# Shaping an antibody interface against Cmr5

The starting design is an antibody Fv whose heavy chain (HC) and light chain (LC) sit against a largely helical face of Cmr5, a CRISPR type III-B/RAMP module-associated protein. All structures and binding effects here are computed estimates that experiments would have to confirm.

Target sequence: MSKLAELFENEAIKDFGKALRRALRIGEDYSSLVELEYVESKEQFVEAIKRFLRRYETLAKKGYKGKPLTRPKETSLVELMRLVDEYGVKLVRSALISYTLVKGGEENE

Starting design: VH: EVQLVESGGGLIQPGGSLRLSCSASEFTLSDYFMTWVRQAPGKGLEWVSIILNPKTMNYADSVKGRFSISRDDSRNTLYLQMNSLRAEDTAVYYCARMRESPSSAFWSQALDIWGQGTMVTVSS VL: QSALTQPPSASGSPGQSVTISCTGTRSNDFEDLYVSWYQQHPGKAPKLIISEDNIRPSGVPARFSGSKSGNRASLTVSGLQTEDEADYYCSSYDAFTMKFVFGTGTKVTVL

Computed backbone of the complex, before any changes:
Amino acid sequence: MSKLAELFENEAIKDFGKALRRALRIGEDYSSLVELEYVESKEQFVEAIKRFLRRYETLAKKGYKGKPLTRPKETSLVELMRLVDEYGVKLVRSALISYTLVKGGEENE
Amino acid sequence: EVQLVESGGGLIQPGGSLRLSCSASEFTLSDYFMTWVRQAPGKGLEWVSIILNPKTMNYADSVKGRFSISRDDSRNTLYLQMNSLRAEDTAVYYCARMRESPSSAFWSQALDIWGQGTMVTVSS
Amino acid sequence: QSALTQPPSASGSPGQSVTISCTGTRSNDFEDLYVSWYQQHPGKAPKLIISEDNIRPSGVPARFSGSKSGNRASLTVSGLQTEDEADYYCSSYDAFTMKFVFGTGTKVTVL
């Protein structure tokens, strides 16, 4: 299995990918994906995730159809940073962007 | 009542080892991130260690390589193994619970429950 | 010793307000992090009084309030009472590095 395929199945990638997908589809947050595409260092990745989480906080409190949005878990953030250290920023950002853009039903069926 | 109780402190010579215990009552340790914080006599608070899960831990630079945090979920008890003790490790050691807050984008960072502390004295 | 910067002491008379500052350092910047505040009476364990910059846990009197702007946080104790005489510590936690840091501590004296 390729390293990208391994990352795509990682629970932290799924947790953040789902949040990015909700932000994109519900909040039209294209900025987070654009920022992620351009990160090349761990420092840039951290800043991109921080900006995403600030935007997501506002969206999550506002909610969708009367329900607050689920936030990524802190344990997922810790795992995400470990994945950056192990696999490098470019592979992790690719996994996050890919997960965000993929239709879940087509892959989970 | 939600409670943390430390034990295992005492007098030890430099180079010695001690294991501190922290027993939790009325909550499950594995549902929370747990920490150790110490305070030398007359000094301020100093963070020592954190455990998120059995494989994910971190330590202050001053104790890294000498101290090891762990927990036993079946006994609902947190541990701090302290090796190669030095005079500067003399302190009251507190265990404390960190709680995740659903109202925060960066999660709860507060230590909401503290034990009473146990004194460790490292002296010849 | 890596610590957030606090004044060593502050004082006020009963009924007055006391404000304690907490400033991040270059190595422990907290502009993008939450700050918590702890109260510690002599011989006792610390007690959480403010989380997430300005949130009071249940049971903490409303006279305690927190704020943060940039790399500077403040704890204000209004309507100062004798039982507020204690040491106060700020702290921050960086989830990206899993590191806590505490402030140097401020002794509040009620005159």

Numbering is sequential along each chain, and residues without an HC or LC prefix belong to Cmr5.

In CDR-H3, HC Trp107 lies against Leu53, Pro72, Lys73, Glu74 and Leu77 and hydrogen-bonds to the Pro72 backbone. In CDR-L3, LC Phe96 covers a mostly nonpolar patch of Val46, Ile49, Lys50, Leu77 and Met81, while LC Tyr93 hydrogen-bonds to Glu74. LC Asp32 forms a salt bridge with Arg54 but sits near the like-charged Glu47.

Each variant is built from and compared with the baseline, meaning the best design so far.

## The heavy-chain loops around Glu74 and Val78

What happens to binding in the HC Leu52Ile variant? It likely goes down, so the baseline stands. This CDR-H2 leucine rests on Val78. Isoleucine branches closer to the backbone and may fit less comfortably, but the variant cannot be placed reliably on the target, so that remains a guess.

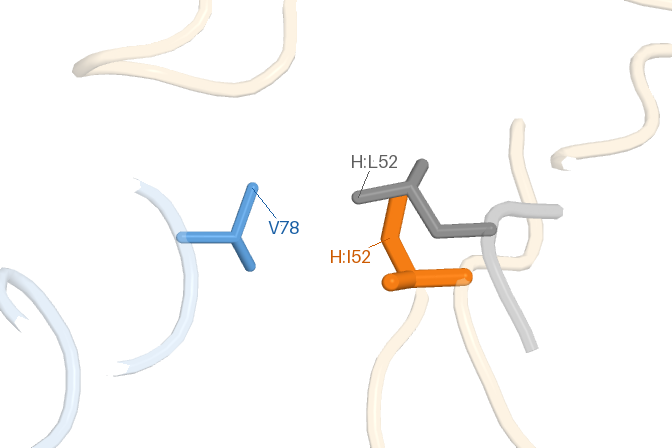
HC Leu52Ile beside Val78, with the old side chain in gray, the new one in orange and the target in blue. These views use one predicted model apiece and draw its polar contacts as dashes; the text follows the consensus of the predictions, so the two can differ.

How would you describe the joint impact of HC Asn53Asp, HC Phe106Leu and HC Trp107Tyr on binding? Positive, the prediction says, and this variant becomes the baseline. HC Tyr107 keeps the tryptophan's neighbors and its hydrogen bond to Pro72, using a smaller ring. HC Leu106 grazes Arg71 where phenylalanine lay against Leu53 and Arg54, and HC Asp53 just reaches Thr75 where asparagine had no lasting partner. These contacts do not clearly explain the gain, and no single substitution can take the credit.

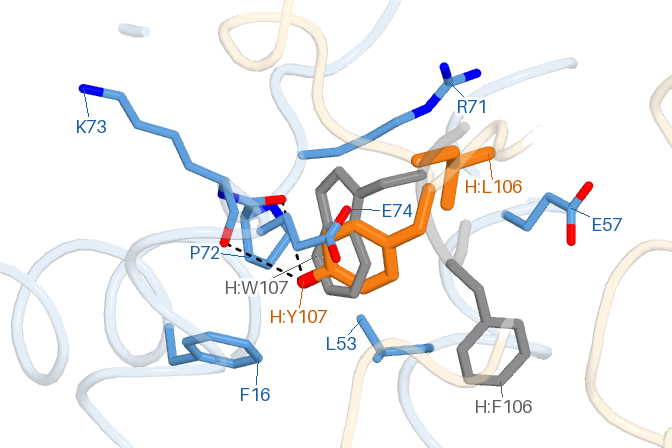
HC Trp107Tyr and HC Phe106Leu, with Leu53, Glu57 and the stretch from Arg71 to Glu74.

Will the target be bound less tightly after HC Phe33Leu? No, about equally tightly by prediction, and the substitution is not kept. The CDR-H1 ring leans on Glu74 and Thr75, whereas leucine only brushes Glu74, and LC Tyr93 also loses its packing there. This suggests that some packing around Glu74 is dispensable.

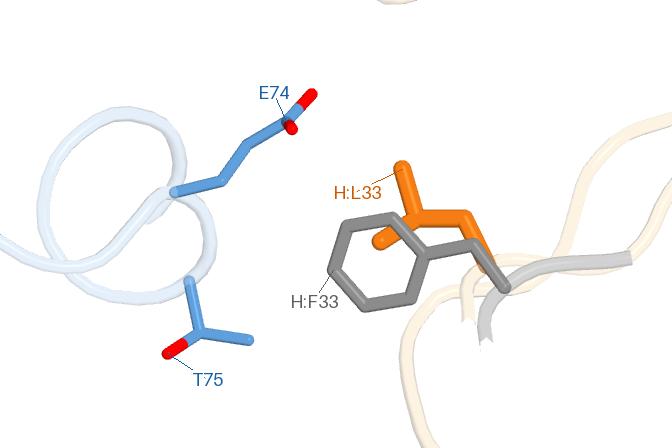
HC Phe33Leu next to Glu74 and Thr75.

## Where CDR-L3 and CDR-H3 meet the helices

What happens to binding when HC Phe33Asn, HC Pro102Trp and LC Phe96Leu come together? It is predicted to fall, leaving the baseline unchanged. HC Asn33 trades packing for a hydrogen bond to Glu74, and HC Trp102 reaches Arg71 where the baseline's proline has no steady partner. LC Leu96 holds Lys50, Leu77 and Met81 but lets go of Val46 and Ile49. Poorer coverage of this patch is a plausible cause, though the other substitutions may contribute.

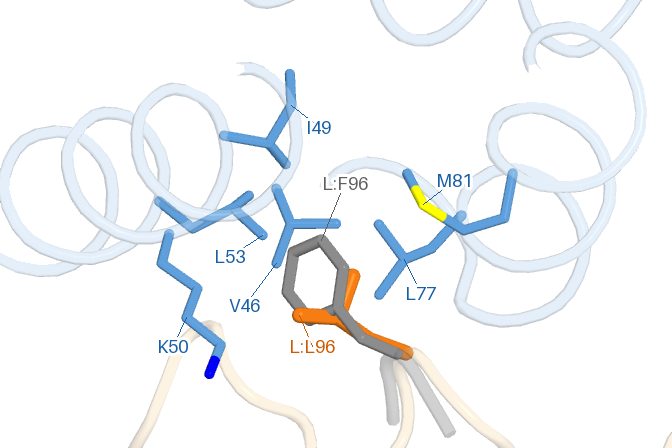
LC Phe96Leu among Val46, Ile49, Lys50, Leu53, Leu77 and Met81.

How would you describe the impact of HC Pro54Asp, HC Tyr107Trp and LC Ile55Thr? Strongly negative for predicted binding, so all are dropped. Of the original residues, only HC Tyr107 steadily touches Cmr5, and the variant gives no trustworthy complex to inspect. Tryptophan fits at HC position 107 in the starting design, so it need not be the cause. Losing a rigid proline in CDR-H2 or a nonpolar isoleucine in CDR-L2 could instead unsettle the loops.

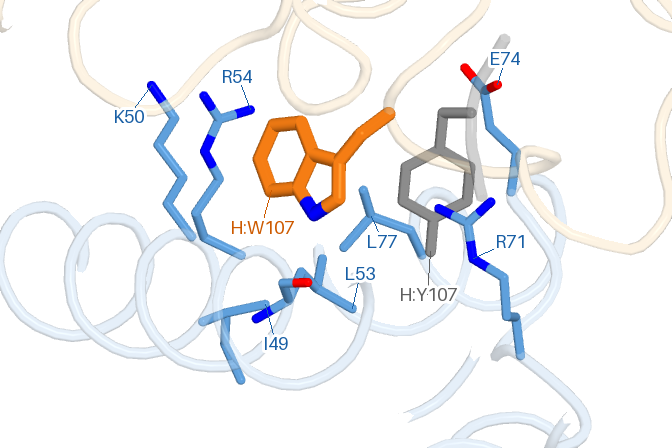
HC Tyr107Trp with Ile49, Lys50, Leu53, Arg54, Arg71, Glu74 and Leu77.

Will the target be bound less tightly after HC Ala105Gly? Yes, weaker binding is expected, and alanine stays. In this baseline it only skims Arg71, and glycine makes no lasting contact. So small a loss explains little, but glycine may also make CDR-H3 more flexible and costlier to hold in its bound shape.

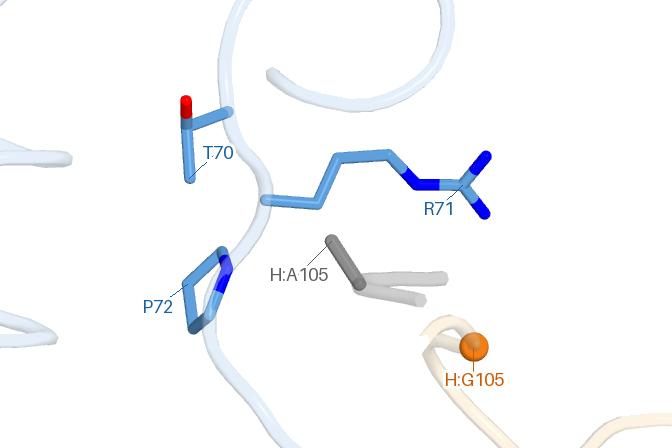
HC Ala105Gly near Thr70, Arg71 and Pro72.

What happens to binding in the LC Met98Val variant? It is predicted to rise, and valine joins the baseline. Both side chains sit against Val78 from CDR-L3, so the contacts alone do not explain the gain. A short, branched valine may supply similar nonpolar contact while giving up less freedom of motion than methionine.

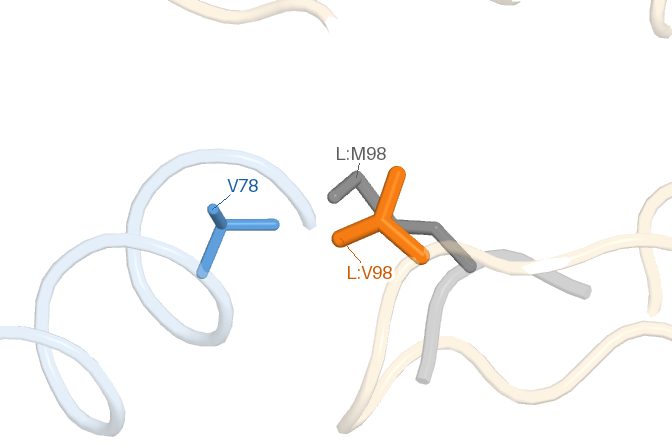
LC Met98Val beside Val78.

How would you rate the impact of HC Leu106Asp with LC Leu33Met? Very negative for computed binding, and neither is kept. HC Leu106 lies along Lys50 in the current baseline, whereas aspartate merely grazes Arg71. In CDR-L1, LC Met33 brushes Lys50 where leucine had no steady contact. Elsewhere, LC Tyr34 gains a hydrogen bond to Glu57, and HC Tyr107 loses Lys73. A carboxylate is costly to pull out of water and may suit this packing position poorly, although its effect is not isolated.

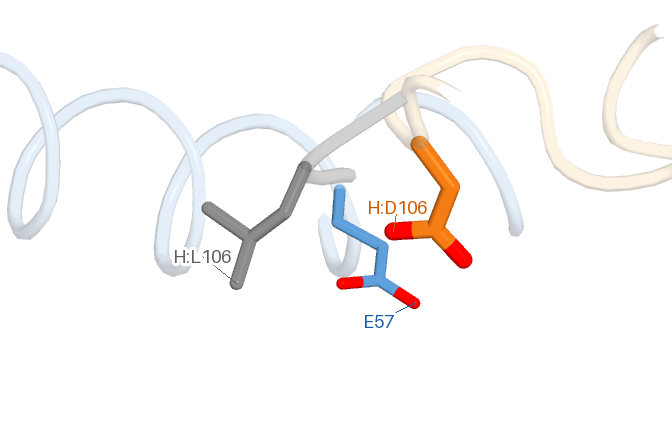
HC Leu106Asp near Glu57, with the old binder laid onto the new pose.

Will the target be held less tightly after HC Ala105Ser, LC Tyr93Asn and LC Phe96Ala? Yes, far less tightly by prediction, so the baseline stands. There, HC Ala105 now nestles against Leu53, Arg54 and Glu57, with a backbone hydrogen bond to Glu57. LC Tyr93 both touches and hydrogen-bonds to Glu74, and LC Phe96 covers its nonpolar patch. No dependable bound structure emerges for the variant. Removing both rings probably strips away much of the CDR-L3 binding surface, though the serine may matter too.

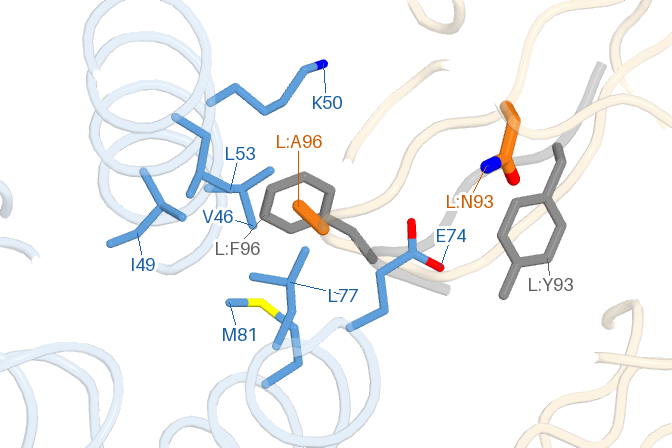
LC Phe96Ala and LC Tyr93Asn with Val46, Ile49, Lys50, Leu53, Glu74, Leu77 and Met81.

What happens to binding in the LC Asp94Asn variant? It is expected to stay put, and aspartate is retained. Neither residue steadily contacts Cmr5 from this CDR-L3 position. LC Asp29 and LC Asp32 gain salt bridges to Lys50, but such pairs compete with water and may add little net benefit.

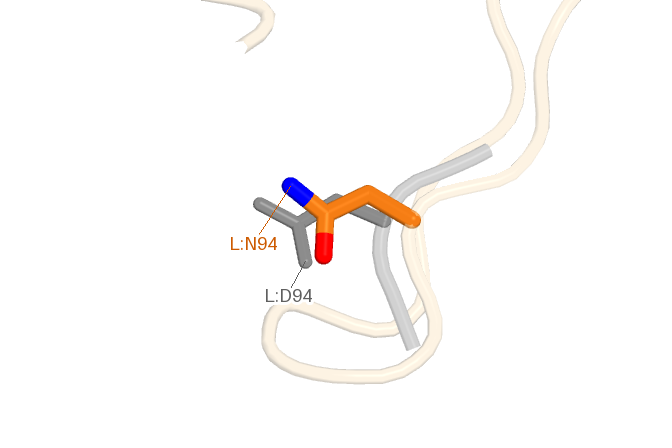
LC Asp94Asn, with no target residue close enough to draw.

## CDR-H3 and its neighbors along Arg71 to Glu74

How would you describe the impact of HC Tyr107Ile on binding? Sharply negative in the prediction, so tyrosine stays. Its ring touches Leu53, Leu77 and everything from Arg71 to Glu74, and it hydrogen-bonds to the Pro72 backbone. Isoleucine keeps only a glancing contact with Glu74. Because this substitution comes alone, it points to a need for the ring's reach, its hydrogen bond, or both.

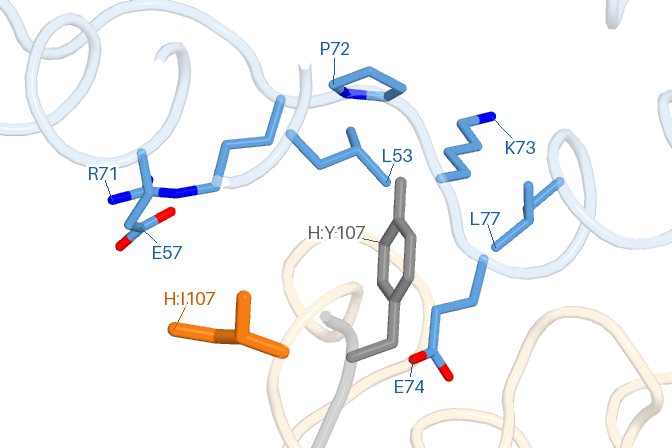
HC Tyr107Ile with Leu53, Glu57, Leu77 and the stretch from Arg71 to Glu74.

Will the target be bound less tightly after HC Ser103Arg and HC Gln109His? No, much more tightly by prediction, and both enter the baseline. HC His109 keeps glutamine's hydrogen bond to Glu74 without its packing. HC Arg103 has no steady partner, whereas serine skimmed Glu57 and Lys61. Elsewhere, HC Leu106 gains Leu53 and LC Asp32 gains a salt bridge to Lys50, while HC Phe33 loses Thr75. The benefit may come indirectly from reseating the loops, and it cannot be assigned to either substitution alone.

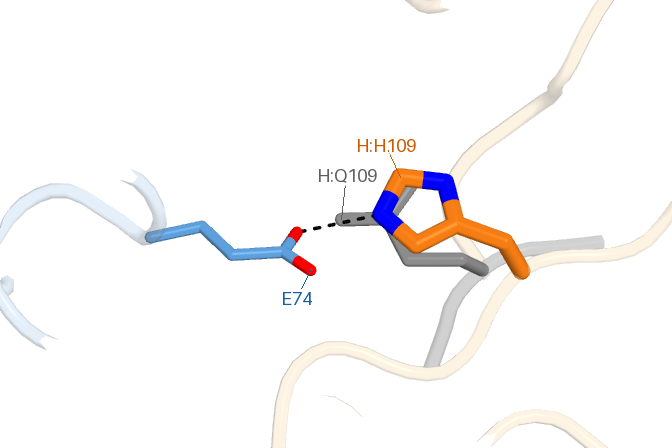
HC Gln109His beside Glu74.

What happens to binding with HC Leu52Tyr, HC Leu106Gln and LC Phe96Tyr? It is predicted to go down, so the variant is set aside. HC Tyr52 reaches Glu74 and Val78 in addition to Thr75, the leucine's current partner, and LC Tyr96 keeps all of phenylalanine's neighbors. HC Gln106, however, leaves Lys50 and Leu53 for a faint touch on Arg71, and HC Ala105 loses Arg54. Lost CDR-H3 packing may outweigh the new contacts, or the added hydroxyl may be unwelcome in the nonpolar patch.

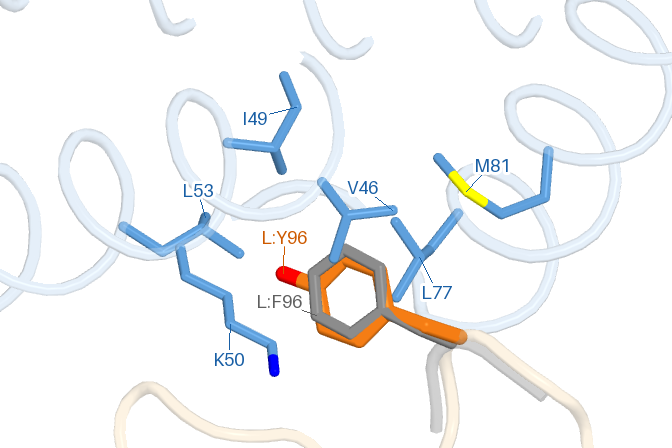
LC Phe96Tyr among Val46, Ile49, Lys50, Leu53, Leu77 and Met81.

How would you judge the impact of HC Arg103Ser, HC Tyr107Trp and HC His109Tyr? Heavily negative for modelled binding, and the baseline holds. HC Trp107 keeps the bond to Pro72 and gains Phe16 but loses Arg71. HC Tyr109 only brushes Glu74, without histidine's hydrogen bond, while HC Ser103 picks up faint contacts with Glu57 and Arg71. HC Ala105 loses Arg54 and HC Leu106 loses Lys50. The larger rings may displace CDR-H3, at a cost that is not repaid when HC Leu52 reaches Glu74 and HC Glu100 escapes that residue's like charge.

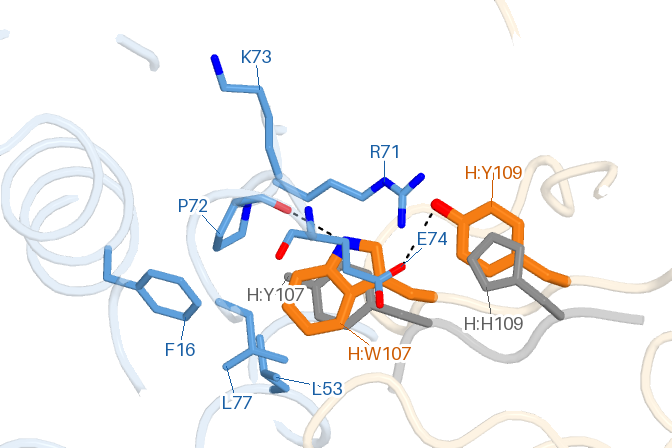
HC Tyr107Trp and HC His109Tyr with Phe16, Leu53, Leu77 and the stretch from Arg71 to Glu74.

## The whole interface

The best design carries HC Asn53Asp, HC Ser103Arg, HC Phe106Leu, HC Trp107Tyr, HC Gln109His and LC Met98Val. It is predicted to bind far better than the starting design, and its interface is modelled with confidence.

Final design: VH: EVQLVESGGGLIQPGGSLRLSCSASEFTLSDYFMTWVRQAPGKGLEWVSIILDPKTMNYADSVKGRFSISRDDSRNTLYLQMNSLRAEDTAVYYCARMRESPRSALYSHALDIWGQGTMVTVSS VL: QSALTQPPSASGSPGQSVTISCTGTRSNDFEDLYVSWYQQHPGKAPKLIISEDNIRPSGVPARFSGSKSGNRASLTVSGLQTEDEADYYCSSYDAFTVKFVFGTGTKVTVL

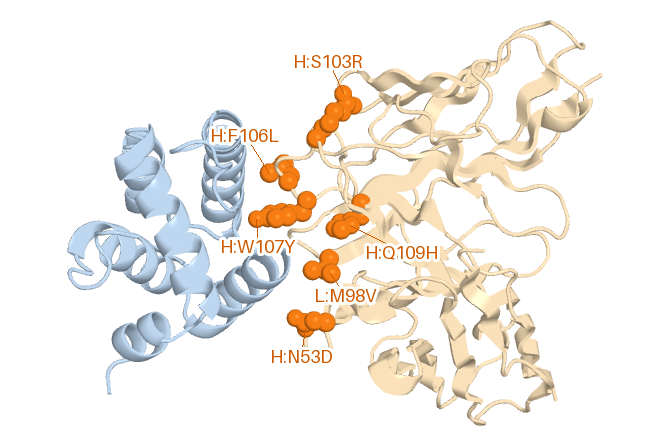
The final complex, with Cmr5 in pale blue, the antibody in pale orange and the side chains that differ from the start as orange spheres.

The predictions favor two aromatic anchors. The better supported is HC Tyr107, which spans Leu53 and Leu77 and hydrogen-bonds to the Pro72 backbone. Tryptophan makes similar contacts, but both variants that restore it, alongside other substitutions, fare far worse. The other anchor is LC Phe96 on the nonpolar patch, although it is only ever changed in combination.

Around these, the predictions favor modest nonpolar side chains: HC Ala105 by Arg54 and Glu57, HC Leu106 on Lys50 and Leu53, and LC Val98 on Val78. The favored design also offers Glu74 hydrogen bonds from LC Tyr93 and HC His109, the latter accompanied by HC Arg103, and pairs LC Asp32 with Lys50 and Arg54.

The predictions argue against isoleucine at HC positions 52 and 107 and glycine at HC position 105. More tentatively, they disfavor polar side chains at HC position 106 and smaller replacements for the CDR-L3 rings. Extra contacts alone are a poor guide to predicted binding on this surface.